# A minibinder against YtnP

The target is the putative quorum-quenching lactonase YtnP from Chloroflexota.

Target sequence: MSPQTFQVGRVRVHLVSDGVFWTDGGAAFGVVPRTLWERVLQPDAQNRIPMQMRCLLIESDAGPILVDTGYGDKLTAKRRGQLDLHGERRLAGELAALGYRPDDVQLVIDTHLHGDHCGGNTVYGPDGQIEPAFPKAAYLVQRLELADATYPNERTRNAYFAENYLPLTHPCDGRESVLRVLHGDTQVTPEVRTLITPGHTRAHQVVIVESAGETAIFLADAVPHAVTFERLAWVAAFDVEPLVSIETKRSLREWAWRKEALLFFQHDATLAAGRLTREGDEFRVVKVE

Starting minibinder: MKDLTKREFKELLVLLDPELMLIVVREFLKNSPNAEKLREEVIKVFKKSGSFDLSEEGKEKIRKEAEKFKKKFKKENGIK

Predicted complex (target, then binder):
């Protein structure tokens, strides 16, 4: 997958990828029967679908901002095999292809702390200790998201890997925490803000880029696939509050349509960017290349 | 209020100032020998503030008690 570049008013943004993993298709679509969702996404012989791990790199006057970091490189070979995780360059290589080194990244925004979104926040250092992957960056996450990641229950514990965020709280070089907790919707720069979009997790957040009257939204797991914006009832089994997810998507969809927003779909292997069209009460996502 | 549910404790955590929340999270995730003591002290902050007063006034009382605790904790542990 090559990086794709978009212009949002005066702001240049890039879709990059940490590769693709495979997950159970039934879990990805919850109570939607396979006979319906297989028409949109063909599963493999093990009933799995591909999950792209797109991240957004936002050019900014203060330096690049990276939204999400994929699964990263700390997974065991066994776990990588179970996920069928692959990608030619992975996130670091995708950033390098755009001319960015890890030290160039000034901010990381975590949409949430599930392992496939913040796994690249940290890496193994030379001595085997886990350290921040982006040494100059501050890492932004909602405080309730960190609380839920810290104290999971039996349903949610397998989605969280403390090595992705614990080292950010006390980096091995002795710095104070580079993990910063947010207190609700946050204006990060004049052009970049977060919006809490609950449902997938309680404090999941999307990232909005606004400049010169143009709007783009990195939807993350509020809307992981384009079809889940067209069909509000299509909600993953992973969502901790699926009925909240529906109402979150309803509000977000109406707003995105009125703003003529450019939409980035993080996990959709066939549609990276799109815009909404509307016929009566029906919405469709039209691919943007 | 000797025991909080996991959910109740998370509601308290998110009312703390960011620095104190990060200290509590870090100590728990590290399996620090101080983690249980710190949890108990955070619960005391909640009790002093009048338990489950989620009005803005009640939240502010919690924040003030948490700030006092944070300053004491940092001093006792040599943290600037």
């Amino acid at each position: 997958m090559s990086p794709q570049t978009f212009q949002v008013g005066r702001v240049r943004v890039h879709l990059v990828s940490d590769g693709v993993f495979w997950t159970d298709g039934g879990a990805a679509f919850g109570v939607v029967p396979r006979t319906l969702w297989e028409r949109v996404l063909q599963p493999d012989a093990q009933n799995r679908i591909p999950m792209q791990m797109r991240c957004l790199l936002i050019e900014s006057d203060a330096g690049p901002i990276l939204v999400d970091t994929g699964y990263g490189d700390k997974l065991t070979a066994k776990r990588r095999g179970q996920l069928d995780l692959h990608g030619e360059r992975r996130l670091a290589g995708e950033l390098a292809a755009l001319g960015y080194r890890p030290d160039d990244v000034q901010l990381v925004i975590d949409t949430h702390l599930h392992g496939d979104h913040c796994g690249g926040n940290t890496v193994y250092g030379p001595d085997g200790q886990i350290e921040p992957a982006f040494p100059k960056a501050a890492y932004l996450v909602q405080r309730l998201e960190l609380a839920d990641a810290t104290y999971p229950n039996e349903r949610t514990r397998n989605a969280y890997f403390a090595e992705n965020y614990l080292p950010l709280t006390h980096p091995c070089d002795g710095r104070e925490s580079v993990l910063r907790v947010l207190h609700g919707d946050t204006q990060v720069t004049p052009e970049v803000r977060t919006l809490i979009t609950p449902g997938h997790t309680r404090a999941h957040q999307v990232v909005i880029v606004e400049s010169a009257g143009e709007t783009a939204i990195f939807l993350a797991d509020a809307v992981p696939h384009a079809v889940t914006f067209e069909r509000l009832a299509w909600v993953a089994a992973f969502d901790v509050e699926p009925l909240v997810s529906i109402e979150t998507k309803r509000s977000l969809r109406e707003w995105a349509w009125r703003k003529e927003a450019l939409l980035f779909f993080q996990h959709d292997a066939t549609l990276a960017a799109g815009r909404l069209t509307r016929e009566g009460d029906e919405f469709r996502v039209v691919k943007v290349e | 209020m000797k025991d909080l549910t996991k959910r109740e404790f998370k509601e308290l955590l998110v009312l703390l100032d960011p620095e104190l929340m990060l200290i509590v999270v870090r100590e728990f995730l590290k399996n620090s020998p101080n983690a249980e003591k710190l949890r108990e002290e955070v619960i005391k902050v909640f009790k002093k503030s009048g338990s489950f007063d989620l009005s803005e006034e009640g939240k502010e009382k919690i924040r003030k008690e948490a700030e006092k605790f944070k300053k004491k904790f940092k001093k006792e542990n040599g943290i600037k």

All structures and binding outcomes here are computed predictions, not assay measurements.

## The patch around target Leu146 and Ala147

The first mutant puts E19D, M21F, L22F and S32K into the starting design, and predicted binding shifts sharply for the worse. No reliable pose emerges, so we have only the old contacts to read. Binder Met21 lies against target Arg143, Leu146 and Ala147, binder Leu22 grazes the adjoining surface, and the other two positions make no lasting contact. Adjacent phenylalanines might crowd the patch, but no single swap can be blamed.

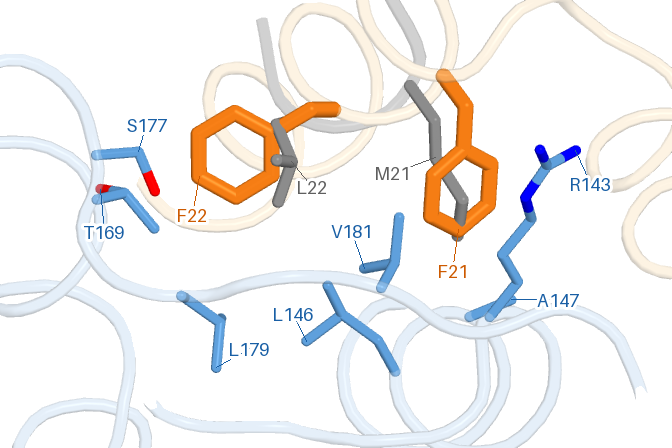
M21F and L22F near target Arg143, Leu146 and Val181, with old side chains gray, new ones orange and target residues blue. Throughout, dashed lines are the polar contacts of just the one model drawn; the text goes by what most predictions agree on, which may be fewer bonds.

The sequence containing E11D, L13M and M21F is predicted to bind more tightly and becomes the incumbent. Binder Phe21 keeps the methionine's partners and also reaches target Val181, plausibly because a ring covers more of this greasy surface. Binder Met13 sits on target Ala147, whereas the leucine touched Tyr151, and binder Asp11 preserves the salt bridge to target Arg202. Elsewhere, binder Arg39 gains a hydrogen bond to target Tyr151, while binder Pro18 and Arg26 ease off target Val181 and His170, respectively. The three swaps share the credit.

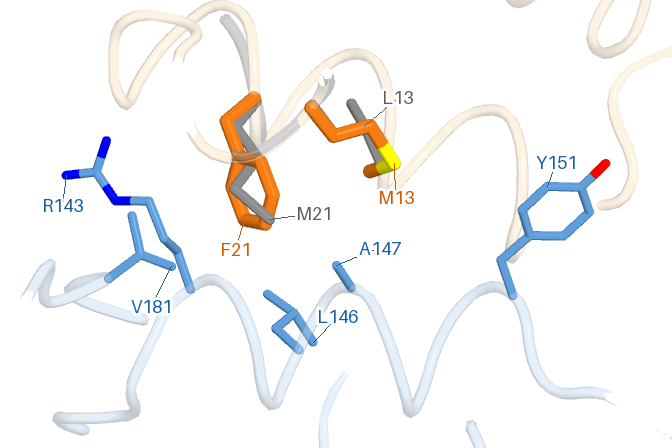
M21F and L13M beside target Leu146, Ala147, Tyr151 and Val181.

## The edges of the interface

With R7Y, P18E, E27A and P33K, computed affinity stays about where it is, and the incumbent is kept. Binder Arg7 pairs with target Glu241 but also presses against the like-charged Arg202; tyrosine does neither. Binder Glu18 settles onto target Val181, binder Lys6 loses its hydrogen bond to the backbone of target Pro152, and binder positions 27 and 33 remain unengaged. Gains and losses may simply cancel.

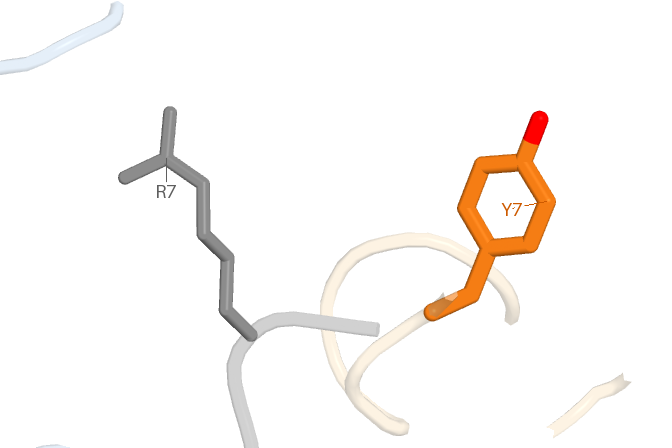
R7Y, with the old binder laid onto the new pose and no target residue near enough to draw.

Placing V14L, P18E, V24I and L29F in the incumbent shifts modelled binding unfavorably, so they are dropped. Binder Phe29 adds target Ala149 and Ala162 to the leucine's partners, Thr150, Tyr165 and Leu166. Also on the binder, Leu14 keeps the valine's contacts, Glu18 and Arg26 touch more of the target, and Ile24 stays off it. The contacts don't explain the loss, a reminder that touching more surface need not mean fitting better.

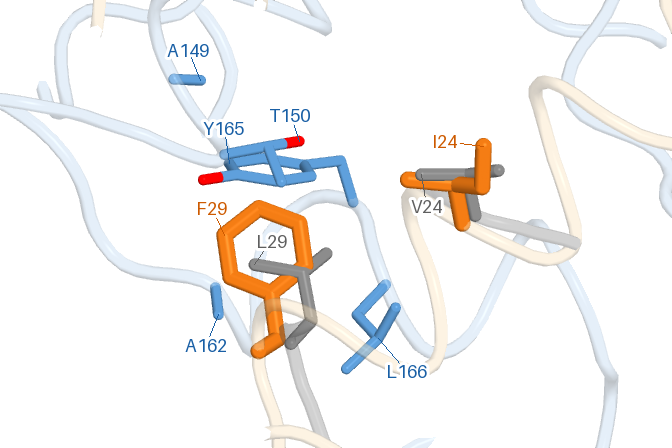
L29F and V24I, with target Ala149, Thr150, Ala162, Tyr165 and Leu166.

## Target Asp148, Tyr151 and their surroundings

The mutant carrying K10H, F28Y and K30Y is predicted to bind far more loosely and is set aside. It has no dependable pose. In the incumbent, binder Lys10 forms a salt bridge with target Asp148 and a hydrogen bond to the Tyr151 backbone, which a shorter, mostly neutral histidine may not reproduce. Binder Phe28 rests on target Thr150 and Tyr151, where an added hydroxyl could be costly to bury. Binder Lys30 only brushes target Leu166.

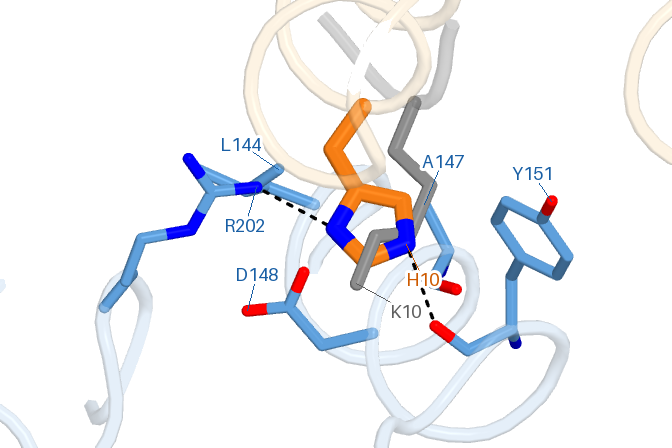
K10H among target Ala147, Asp148, Tyr151 and Arg202.

As for K6Y, V14S and K30F, expected affinity falls steeply and the incumbent stands. The mutant cannot be placed with confidence. Binder Val14 normally nestles against target Arg143 and Leu144, a nonpolar contact that serine would probably weaken. Tyrosine at binder position 6 may also disturb the lysine's contacts with target Tyr151 and Pro152.

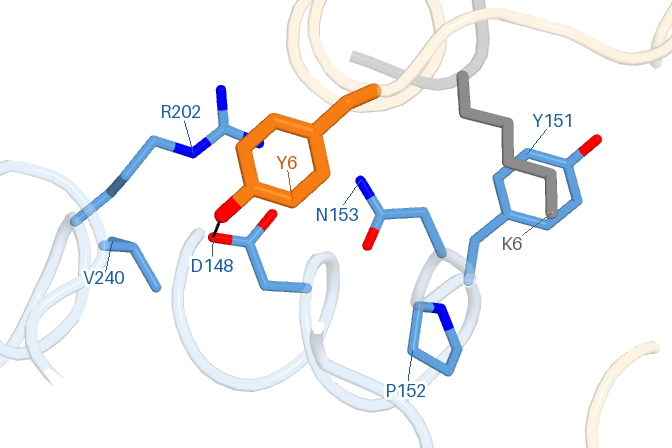
K6Y near target Tyr151, Pro152 and Asn153.

Introducing M13G, L15E and K30R makes predicted binding much worse, and none is retained. With no trustworthy pose, my suspicion falls on the glycine, which removes binder Met13's contact with target Ala147 and could loosen the first helix. Binder Leu15 and Lys30 offer the target little, although glutamate at 15 might unsettle the binder's own fold.

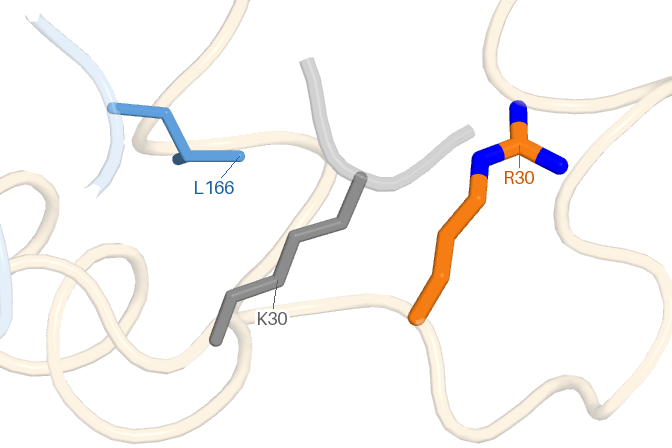
K30R beside target Leu166, with the mutant laid onto the earlier design's pose.

The sequence with R7V, D11L, M13G and R26K binds much more loosely in the model and is discarded. Its placement is uncertain. Glycine appears again, now with the loss of the charges that pair binder Arg7 with target Glu241 and binder Asp11 with target Arg202. Lysine may also miss binder Arg26's hydrogen bond to the backbone of target Thr169.

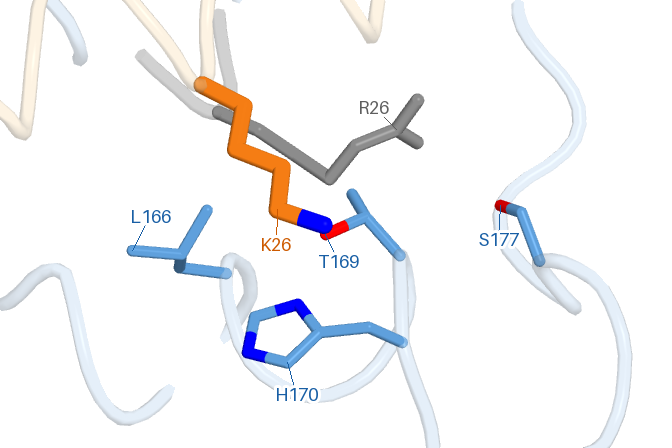
R26K near target Leu166, Thr169 and His170.

## From target Arg202 across to Val181

L16M, F21G and R39N together greatly weaken predicted affinity, leaving the incumbent in place. No convincing complex is found. Glycine strips away the binder ring covering target Arg143, Leu146, Ala147 and Val181, and asparagine is probably too short to replace binder Arg39 at target Tyr151. Binder Leu16 bonds to target Arg143 through its backbone, which methionine could in principle do too.

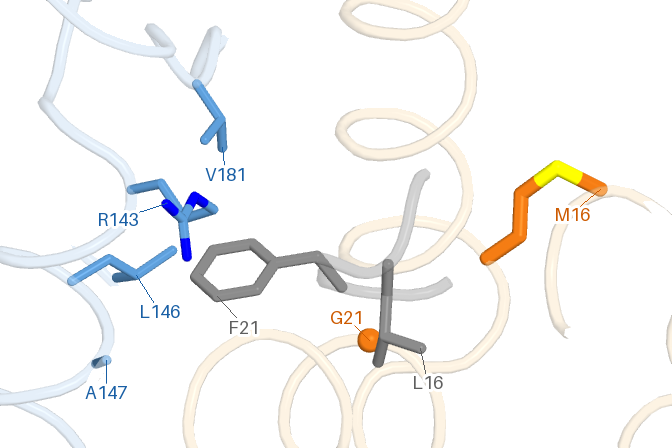
F21G and L16M beside target Arg143, Leu146, Ala147 and Val181.

In the incumbent, K10L, D11K, M13W and L22N move computed binding strongly downward and are not kept. The pose is unresolved, but charge reversal is a plausible culprit: binder Lys11 would face target Arg202, the aspartate's former partner. Leucine at binder position 10 cannot pair with target Asp148, tryptophan may be too bulky over target Ala147, and asparagine brings a polar group to a largely nonpolar patch.

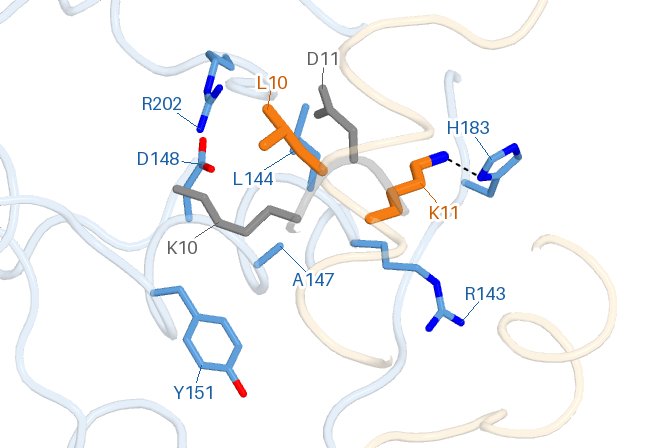
K10L and D11K near target Asp148, Tyr151 and Arg202.

A mutant containing K10I, F21R, L22I and R39H is expected to bind far less tightly, so the incumbent holds. Again there is no firm pose to inspect. Binder Ile10 offers target Asp148 no polar partner, and binder Arg21 would put a positive charge on a hydrophobic surface beside target Arg143. Binder His39 may also fall short of target Tyr151.

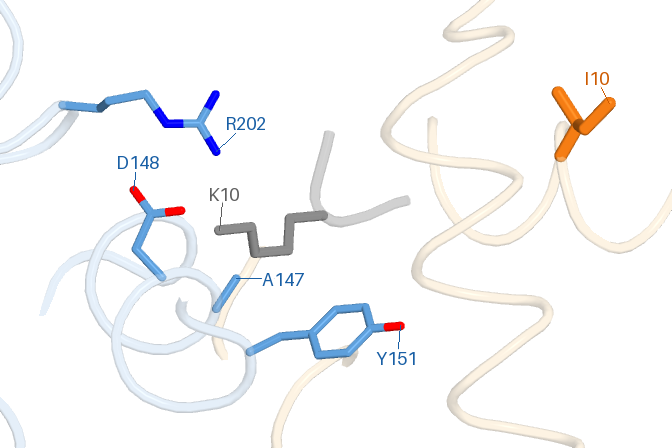
K10I near target Asp148, Tyr151 and Arg202, with the mutant laid onto the earlier design's pose.

With P18E, L22F, P33K and S49A, predicted affinity improves, giving a new incumbent. Where leucine only skimmed the surface, binder Phe22 lies against target Leu146, Thr169 and Val181. That valine also gains binder Glu18 while losing binder Phe21. Binder Lys6 and Leu29 pick up target Asn153 and Ala162, respectively; binder positions 33 and 49 make no steady contact.

Better filling by Phe22 is an attractive explanation, since P18E and P33K already appeared in a neutral mutant, but it is not isolated. Both phenylalanines from the first mutant are now present, so that pair is evidently tolerable in this background.

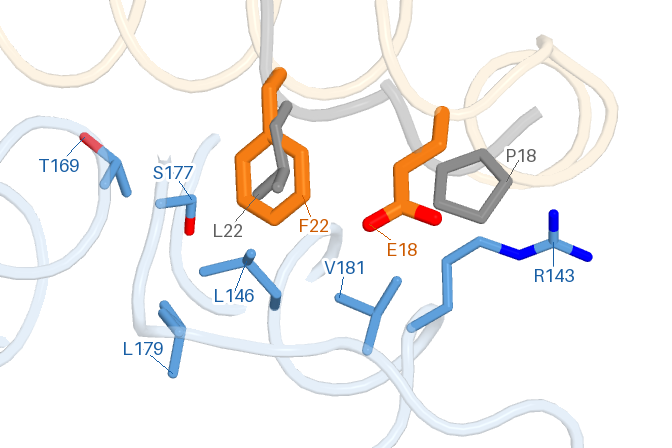
L22F and P18E beside target Leu146, Thr169 and Val181.

Adding E8P, K10S and E65A shifts modelled binding favorably, and all three are carried forward. Binder Ser10 gives up the lysine's salt bridge and its hold on target Tyr151, but hydrogen-bonds to both target Asp148 and Arg202. A small neutral hydroxyl may suit this spot because it engages both charges without repelling the arginine. Binder Met13 gains target Thr150, while binder Lys6 lets go of target residues 151–153. Binder Pro8 and Ala65 stay off the target, though they could contribute through the fold.

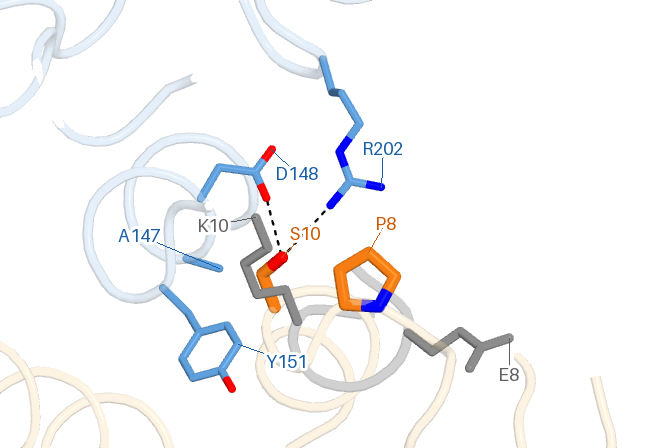
K10S and E8P, with target Ala147, Asp148, Tyr151 and Arg202.

The sequence bearing S10K, V14A and F22L is predicted to bind much more loosely and is not adopted. Binder Lys10 regains its salt bridge to target Asp148 but again sits near the positive Arg202. Binder Ala14 keeps its backbone bond to target Arg143 yet loses Leu144, binder Leu22 retains only target Val181, and binder Arg39 stops leaning on target Tyr151. Since earlier incumbents tolerated Lys10 and Leu22, the alanine may matter too, but the effects cannot be separated.

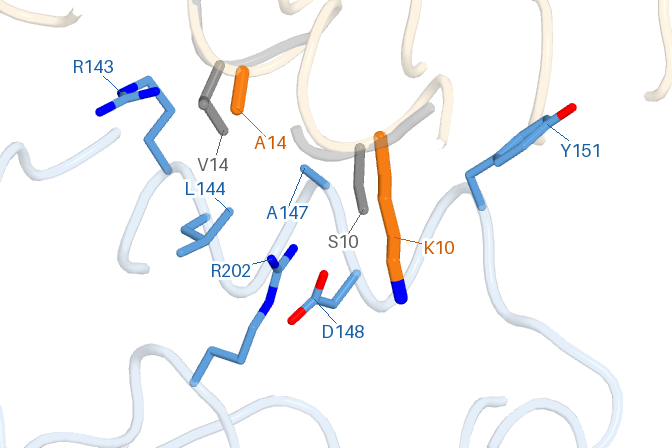
S10K and V14A near target Arg143, Leu144, Asp148 and Arg202.

## The whole interface

The best design carries E8P, K10S, E11D, L13M, P18E, M21F, L22F, P33K, S49A and E65A. It is predicted to bind far better than the start, with a confidently modelled interface.

Final sequence: MKDLTKRPFSDLMVLLDEELFFIVVREFLKNSKNAEKLREEVIKVFKKAGSFDLSEEGKEKIRKAAEKFKKKFKKENGIK

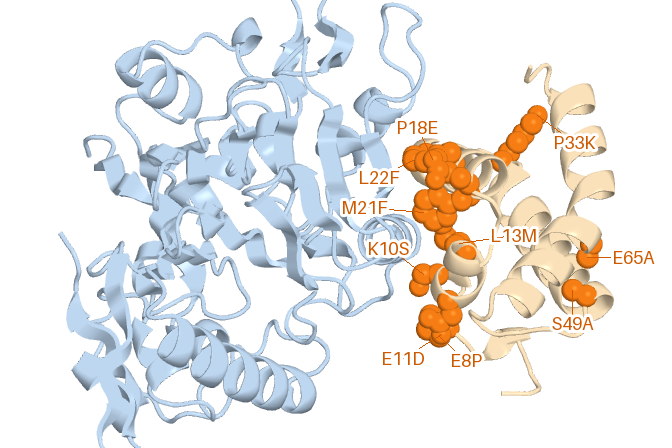
The final complex, with the target pale blue, the binder pale orange and side chains that differ from the start as orange spheres.

The predictions favor a hydrophobic binder face along target residues 143–151: Met13 and Val14 on the first helix, Phe21, Phe22 and Val25 around target Leu146, and Phe9 and Phe28 against target Tyr151. Binder Leu29 extends that face toward target Tyr165 and Leu166.

Around it, they favor matched polar groups: a small hydroxyl at binder position 10 between target Asp148 and Arg202, and an acid at 11 for that same arginine. Binder Glu18, Arg26 and Arg39 supply hydrogen bonds to target His183, the Thr169 backbone and Tyr151, respectively.

With the caveat that swaps always came in groups, the predictions disfavor glycine in the binder's contact helices, side chains smaller than valine at 14, greasy residues at 10, loss of the acid at 11 and a positive charge at 21.